# Substitutions in a minibinder against a flavodoxin domain-containing protein

The target is a flavodoxin domain-containing protein from Actinomycetes.

Target sequence: MRVLICTAGRHGATDTLGQEMARVFEHDGVDVDIRVPESVIRVDGYDALIIGSAVYSDRWLPAAKALVDRVSRSPHPPVWLFSCGPLHSSDRPVNVTSDAAHAAEQLHCVAHRTFPGKLDPEGLSAGERQIFDNSGAVAGDFRDWVGVCDWAREILACLTAGTPGS

Starting binder: MYNNFEEIKSKLSPKVREKIKEIRKEDPDGEGDYYSVYFDDGNFSAALSEEVIKAIENGELSSDFEDYDEEIIEILKEVIRVIKELER

Here is the predicted structure of the unmutated complex.
Amino acid sequence: MRVLICTAGRHGATDTLGQEMARVFEHDGVDVDIRVPESVIRVDGYDALIIGSAVYSDRWLPAAKALVDRVSRSPHPPVWLFSCGPLHSSDRPVNVTSDAAHAAEQLHCVAHRTFPGKLDPEGLSAGERQIFDNSGAVAGDFRDWVGVCDWAREILACLTAGTPGS
Amino acid sequence: MYNNFEEIKSKLSPKVREKIKEIRKEDPDGEGDYYSVYFDDGNFSAALSEEVIKAIENGELSSDFEDYDEEIIEILKEVIRVIKELER
Repeated sequence: MRVLICTAGRHGATDTLGQEMARVFEHDGVDVDIRVPESVIRVDGYDALIIGSAVYSDRWLPAAKALVDRVSRSPHPPVWLFSCGPLHSSDRPVNVTSDAAHAAEQLHCVAHRTFPGKLDPEGLSAGERQIFDNSGAVAGDFRDWVGVCDWAREILACLTAGTPGS
Repeated sequence: MYNNFEEIKSKLSPKVREKIKEIRKEDPDGEGDYYSVYFDDGNFSAALSEEVIKAIENGELSSDFEDYDEEIIEILKEVIRVIKELER
């Protein structure tokens, strides 16, 4: 069983969520590839595809949206989606972004989840810092590792349904 | 149908052109562009982002590019060259 995880992020939080999902899958003997969305050229060799994007100013990153477009026009395995945003973000990760909703519709995804992320002002560009300063957002690490692991186990249960002893 | 593929197509070699189903100029945010290359083999598509172009032009073969075989790389090199020529 092979799973592809594609994460788009600017500051590492989204990537670490993908890495934690990979650890859960690999612990159960699943082969996992983690790739940046831009480099993906085919997905037909995988049993599942997980696409995650950081949410920045209420948007997914362009590379993730471009991957969704390409995958939607190709044969693809079942797809799970996630959004990674600051927990306290005024960008409202509780409300699914239009980009995430559109991606879910384009791919007929199995599920979409929103997870809190990490916001470190030291890693922001000058423009991003100005947006941060004006938004009322709070710096911190809000990643929900238990929630991410539980979701990875839900995905694994879907993939192993009807295949005992693998 | 009015798209960039017809202009790019006219400058591709016949061998490369027959391997490509479509080239689309993607603008997911209205700010930037990716060219996406859809191969005649419907299982393949490539995004020609700045990072991908650099990797292909420099011959860097990180694990992110394991699925790029020599034929795909040669096709993409020609497409990149033609796109850069048209955008000059």

All structures and binding changes here are computed predictions, not measurements.

## Arg24→Met and Ala46→Leu

Q: Binder Arg24 lies against the like-charged target Arg73, and binder Ala46 against target Ile41. What happens when they become Met and Leu?

A: Predicted binding is much weaker, and the starting design stays. The variant cannot be placed reliably on the target, so contacts offer no explanation.

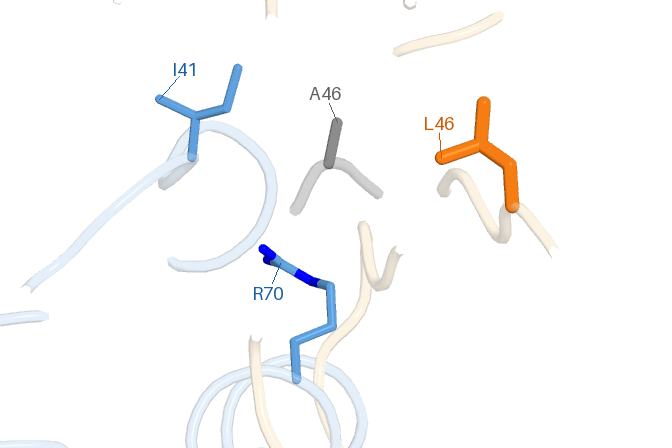
Ala46→Leu overlaid on the earlier pose, with the old side chain gray, the new one orange, and target Ile41 and Arg70 blue. In every panel, a dashed line is a polar contact in that particular model; the text goes by what most predictions agree on, which may be fewer bonds.

## Ser49→Lys and Tyr68→Ala

Q: Binder Ser49 touches target Glu38, while binder Tyr68 covers target Ser39 and Ile41 and hydrogen-bonds to the Ser39 backbone. How do Lys49 and Ala68 fare?

A: The predicted effect is strongly negative, and both are dropped. No dependable pose emerges. Losing the tyrosine ring may matter, but the substitutions cannot be separated.

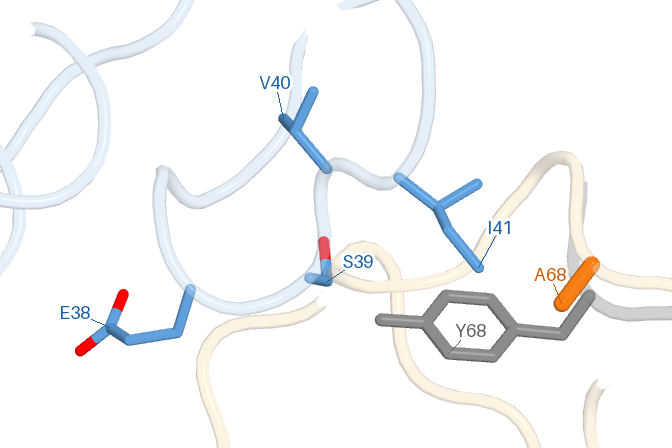
Tyr68→Ala overlaid on the earlier pose, beside target Glu38, Ser39, Val40 and Ile41.

## Ala47→Leu

Q: Binder Ala47, on the third strand, only grazes target Glu38 and Arg70. What does leucine do here?

A: Predicted binding is about the same, so alanine stays. Leu47 reaches target Glu38 and Ala66, but binder Ala46, Ser49 and Tyr68 lose contacts, perhaps cancelling the gain.

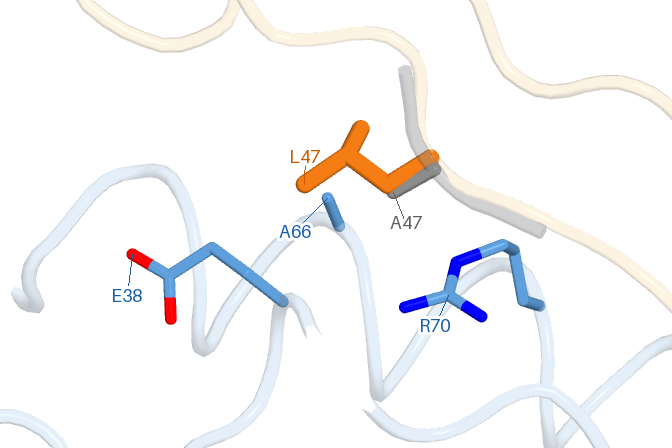
Ala47→Leu with target Glu38, Ala66 and Arg70.

## Phe44→Met

Q: Binder Phe44, on the same strand, rests against target Ile41 and Arg42. What follows from methionine?

A: Predicted binding is stronger, and Met44 joins the best design so far. It touches the same residues, while binder Asp41 gains a salt bridge to target Arg42 and some other contacts shift. A flexible chain may fit here more easily than a rigid ring.

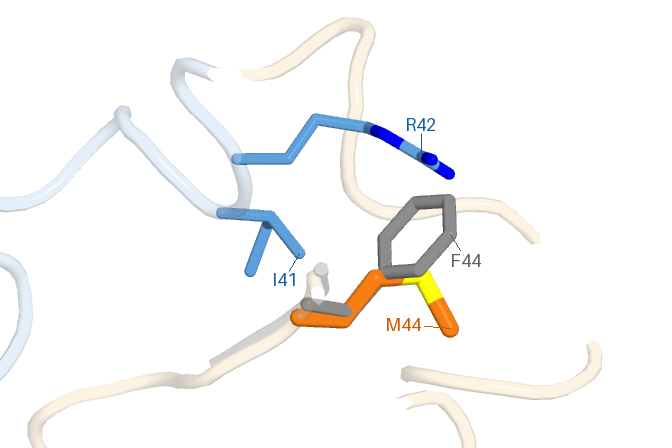
Phe44→Met with target Ile41 and Arg42.

## Ser45→Leu

Q: Binder Ser45 pairs backbone to backbone with target Ile41 and hydrogen-bonds to target Arg70. How does leucine compare?

A: The predicted effect is large and negative, so serine remains. Leu45 keeps the backbone pairing and touches both residues, but the hydrogen bonds to Arg70 disappear. The site probably suits a small polar side chain.

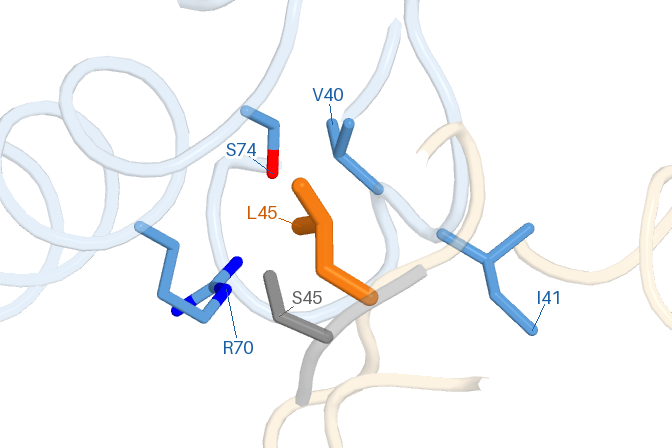
Ser45→Leu with target Val40, Ile41, Arg70 and Ser74.

## Asn43→Lys and Ser45→Arg

Q: Binder Asn43 touches target Asp44, and binder Ser45 bonds to target Ile41 and Arg70. What if they become Lys and Arg?

A: Predicted binding is far weaker, and neither is kept. Lys43 forms a salt bridge with target Asp44, and Arg45 hydrogen-bonds to target Ser74 and the Arg70 backbone. However, Lys43 sits near target Arg42, which loses its salt bridge to binder Asp41. Added positive charge probably suits this arginine-rich patch poorly.

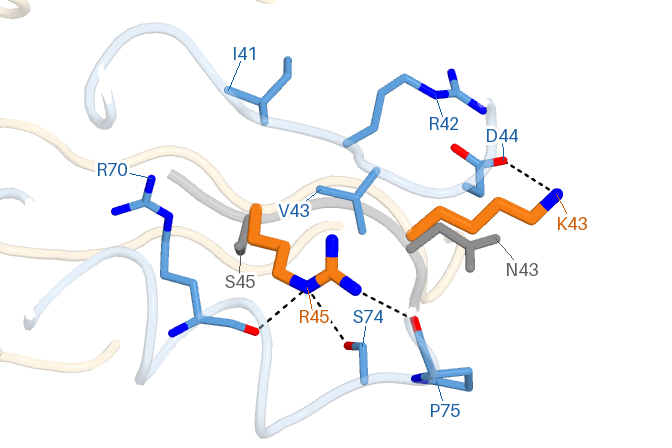
Ser45→Arg and Asn43→Lys with target Ile41, Arg42, Asp44, Arg70 and Ser74 among the residues drawn.

## Ala47→Leu and Asp64→Ser

Q: Binder Ala47 now touches target Arg70, and binder Asp64 skims target Arg35 and Ser39. What comes of Leu47 with Ser64?

A: The predicted effect is positive, and both are carried forward. Leu47 settles against target Ala63 and Ala66, a natural surface for a nonpolar side chain, while Ser64 stays marginal. Binder Asp67 gains a hydrogen bond to the target Ile41 backbone. Leu47 alone was neutral before Met44 arrived, so the gain may depend on the combination.

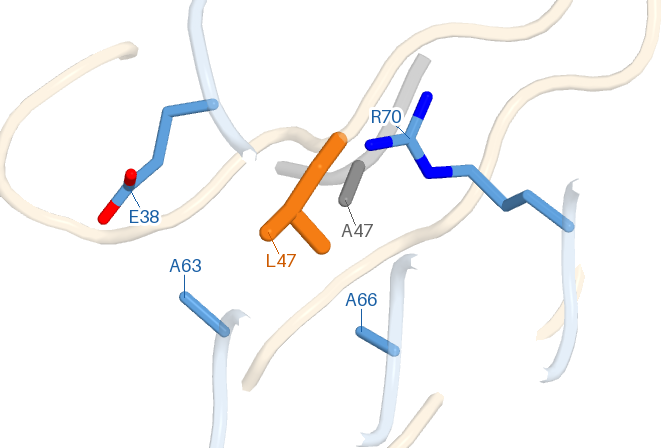
Ala47→Leu with target Glu38, Ala63, Ala66 and Arg70.

## Asp67→Ile and Tyr68→Met

Q: Binder Asp67 forms a salt bridge with target Arg35 and bonds to the Ile41 backbone. Binder Tyr68 covers target Ser39 and Ile41, now bonding to the Glu38 backbone. How do Ile67 and Met68 perform?

A: Predicted binding becomes much weaker, and the pair is discarded. Ile67 makes no lasting contact, and Met68 touches only target Ile41. Neither can replace the lost polar bonds, which likely explains the drop.

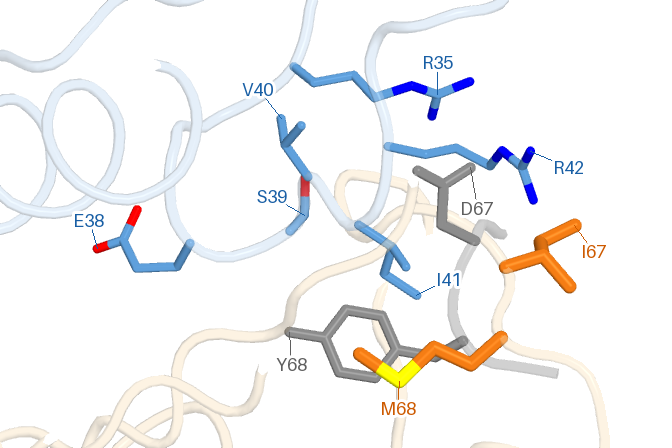
Asp67→Ile and Tyr68→Met with target Arg35 and Glu38 through Arg42.

## Ser45→Met and Tyr68→Arg

Q: Binder Ser45 holds target Ile41 and Arg70, and binder Tyr68 spans target Glu38, Ser39 and Ile41. What about Met45 with Arg68?

A: The predicted effect is sharply negative, leaving the best design so far unchanged. The binder's placement is too uncertain to read contacts from, and either substitution could be responsible.

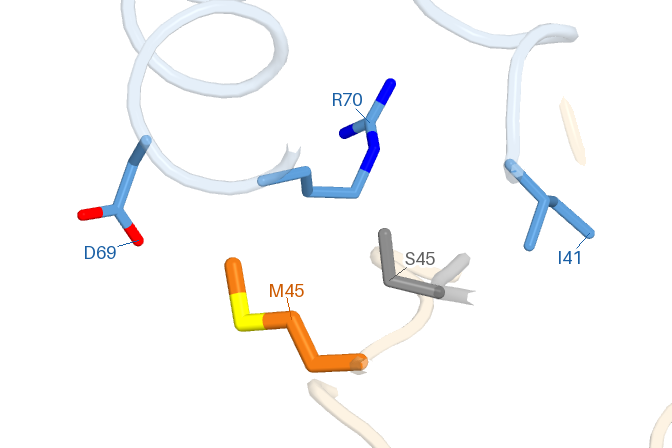
Ser45→Met with target Ile41, Asp69 and Arg70.

## Pro28→Gly and Asp67→Glu

Q: Binder Pro28 leans on target Pro62, and binder Asp67 links target Arg35 and Ile41. What do Gly28 and Glu67 bring?

A: Stronger predicted binding results, and both are kept. Glu67 preserves the aspartate's bonds and also lies along target Arg35. Gly28 hardly reaches Pro62, but binder Asp27 and Glu31 gain salt bridges to target Arg59 and Arg10, respectively. A more flexible loop, a longer acid, or both may be helping.

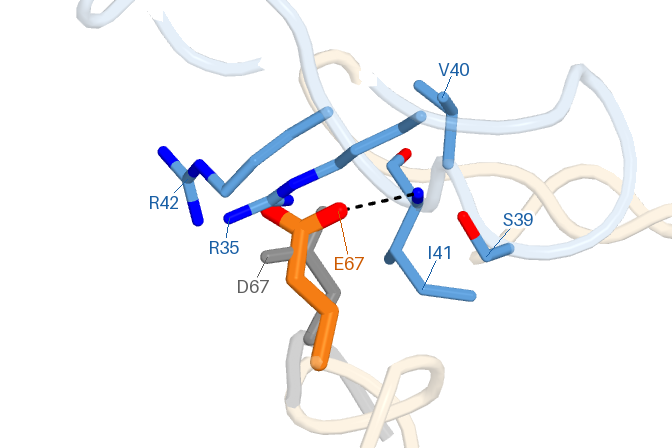
Asp67→Glu with target Arg35 and Ser39 through Arg42.

## Asp29→Tyr and Tyr68→Ile

Q: Binder Asp29 forms a salt bridge with target Arg59, and binder Tyr68 still spans target Glu38, Ser39 and Ile41. How do Tyr29 and Ile68 fare?

A: Predicted binding is far weaker, so neither stays. Tyr29 lies against target Arg59, Pro62 and Lys65, but Arg59 loses its salt bridges to binder positions 27 and 29. Ile68 retains only target Ile41. The added nonpolar contact apparently cannot repay these losses.

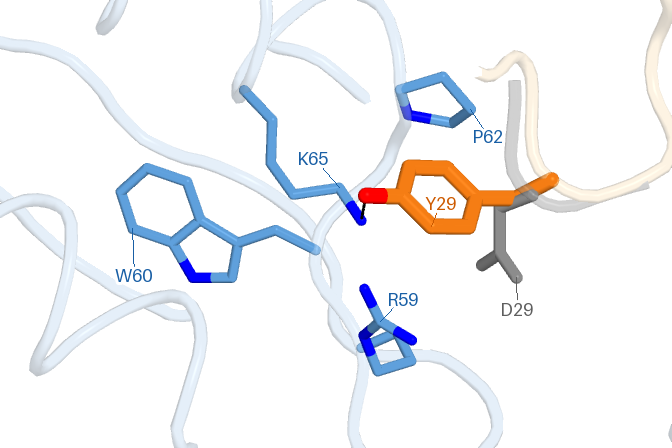
Asp29→Tyr with target Arg59, Trp60, Pro62 and Lys65.

## Arg88→Gln

Q: Arg88, the binder's last residue, has no consistent contact with the target. What does glutamine do?

A: The predicted effect is neutral, and arginine stays. Gln88 is also clear of the interface, which probably explains the indifference.

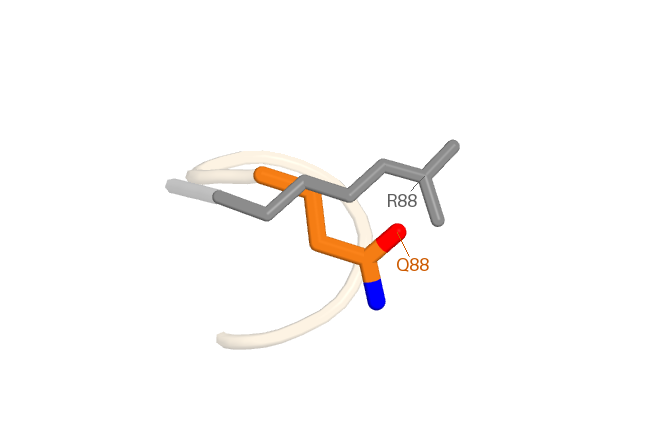
Arg88→Gln, with no target residue near enough to draw.

## Ser36→Asn and Ile72→Leu

Q: Binder Ser36 touches target Arg70, and binder Ile72 touches target Ile41. What happens with Asn36 and Leu72?

A: Predicted binding is essentially unchanged, and neither is adopted. Asn36 hydrogen-bonds to target Arg70 and the Ala66 backbone, and Leu72 still meets Ile41. Binder Met44 loses its contacts, possibly offsetting the new bonds.

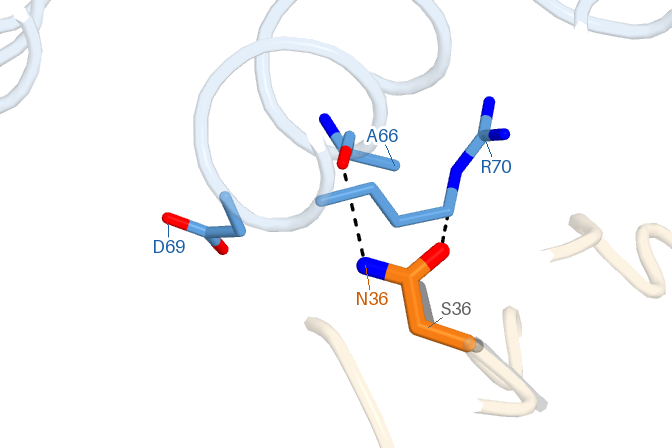
Ser36→Asn with target Ala66, Asp69 and Arg70.

## Ser45→Leu

Q: Binder Ser45 still bonds to target Ile41 and Arg70. How does leucine behave in the current background?

A: The predicted effect is again strongly negative, and serine is retained. This time no trustworthy pose appears, consistent with a site that needs a small polar residue.

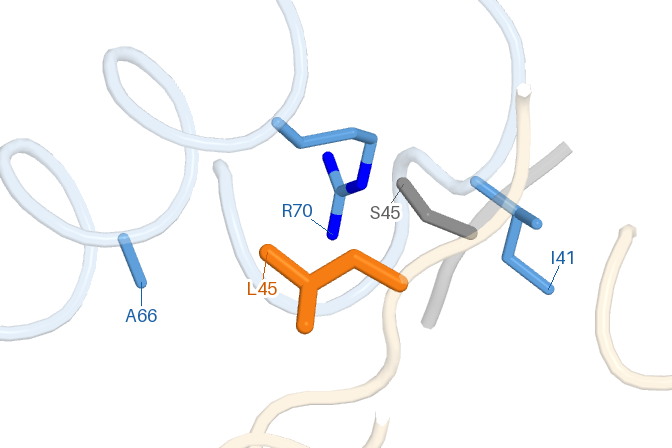
Ser45→Leu with target Ile41, Ala66 and Arg70.

## Glu26→Tyr and Ser49→Asn

Q: Binder Glu26 touches target Ala66 near the like-charged Asp69, and binder Ser49 brushes target Glu38. What do Tyr26 and Asn49 change?

A: Predicted binding holds level, and the pair is set aside. Tyr26 hydrogen-bonds to target Asp69, while Asn49 remains peripheral. Relief of the charge repulsion may be balanced by binder Asp27 losing its salt bridge to target Arg59.

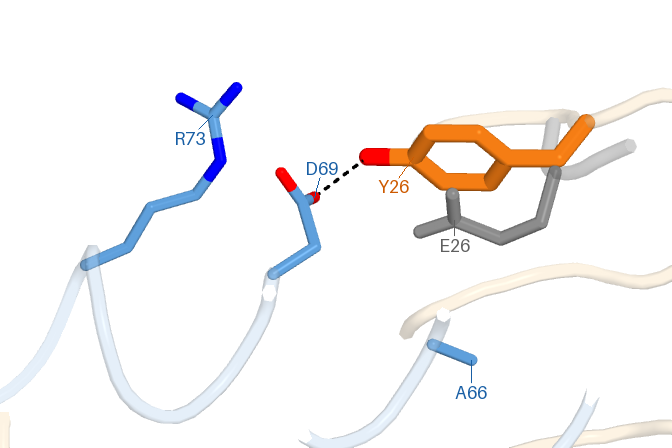
Glu26→Tyr with target Ala66, Asp69 and Arg73.

## The best design

The best design carries Pro28→Gly, Phe44→Met, Ala47→Leu, Asp64→Ser and Asp67→Glu. Its modelled interface is confident, and its predicted binding is much stronger than the starting design's.

Final sequence: MYNNFEEIKSKLSPKVREKIKEIRKEDGDGEGDYYSVYFDDGNMSALLSEEVIKAIENGELSSSFEEYDEEIIEILKEVIRVIKELER

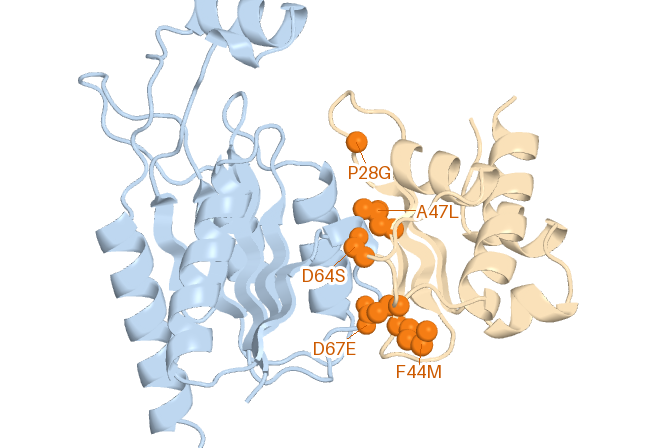
The final complex, with the target pale blue, the binder pale orange and the substituted side chains as orange spheres.

## What the target wants

The predictions favor a binder built around target Ile41 and Arg70. Binder position 45 bonds to both and does best as a small, polar serine. Beside it, flexible methionine at 44 covers target Ile41 and Arg42, and leucine at 47 fits against target Ala63 and Ala66, though it brings no gain when tried alone.

Tyrosine at binder position 68 supplies both a ring and a hydrogen bond. Every variant lacking it has much weaker predicted binding, although each also carries another substitution. Acids at binder positions 27, 29, 31 and 67 complement target Arg59, Arg10 and Arg35.

The predictions argue against bulk at position 45, added positive charge near target Arg42 and Arg70, and trading salt bridges for nonpolar contact.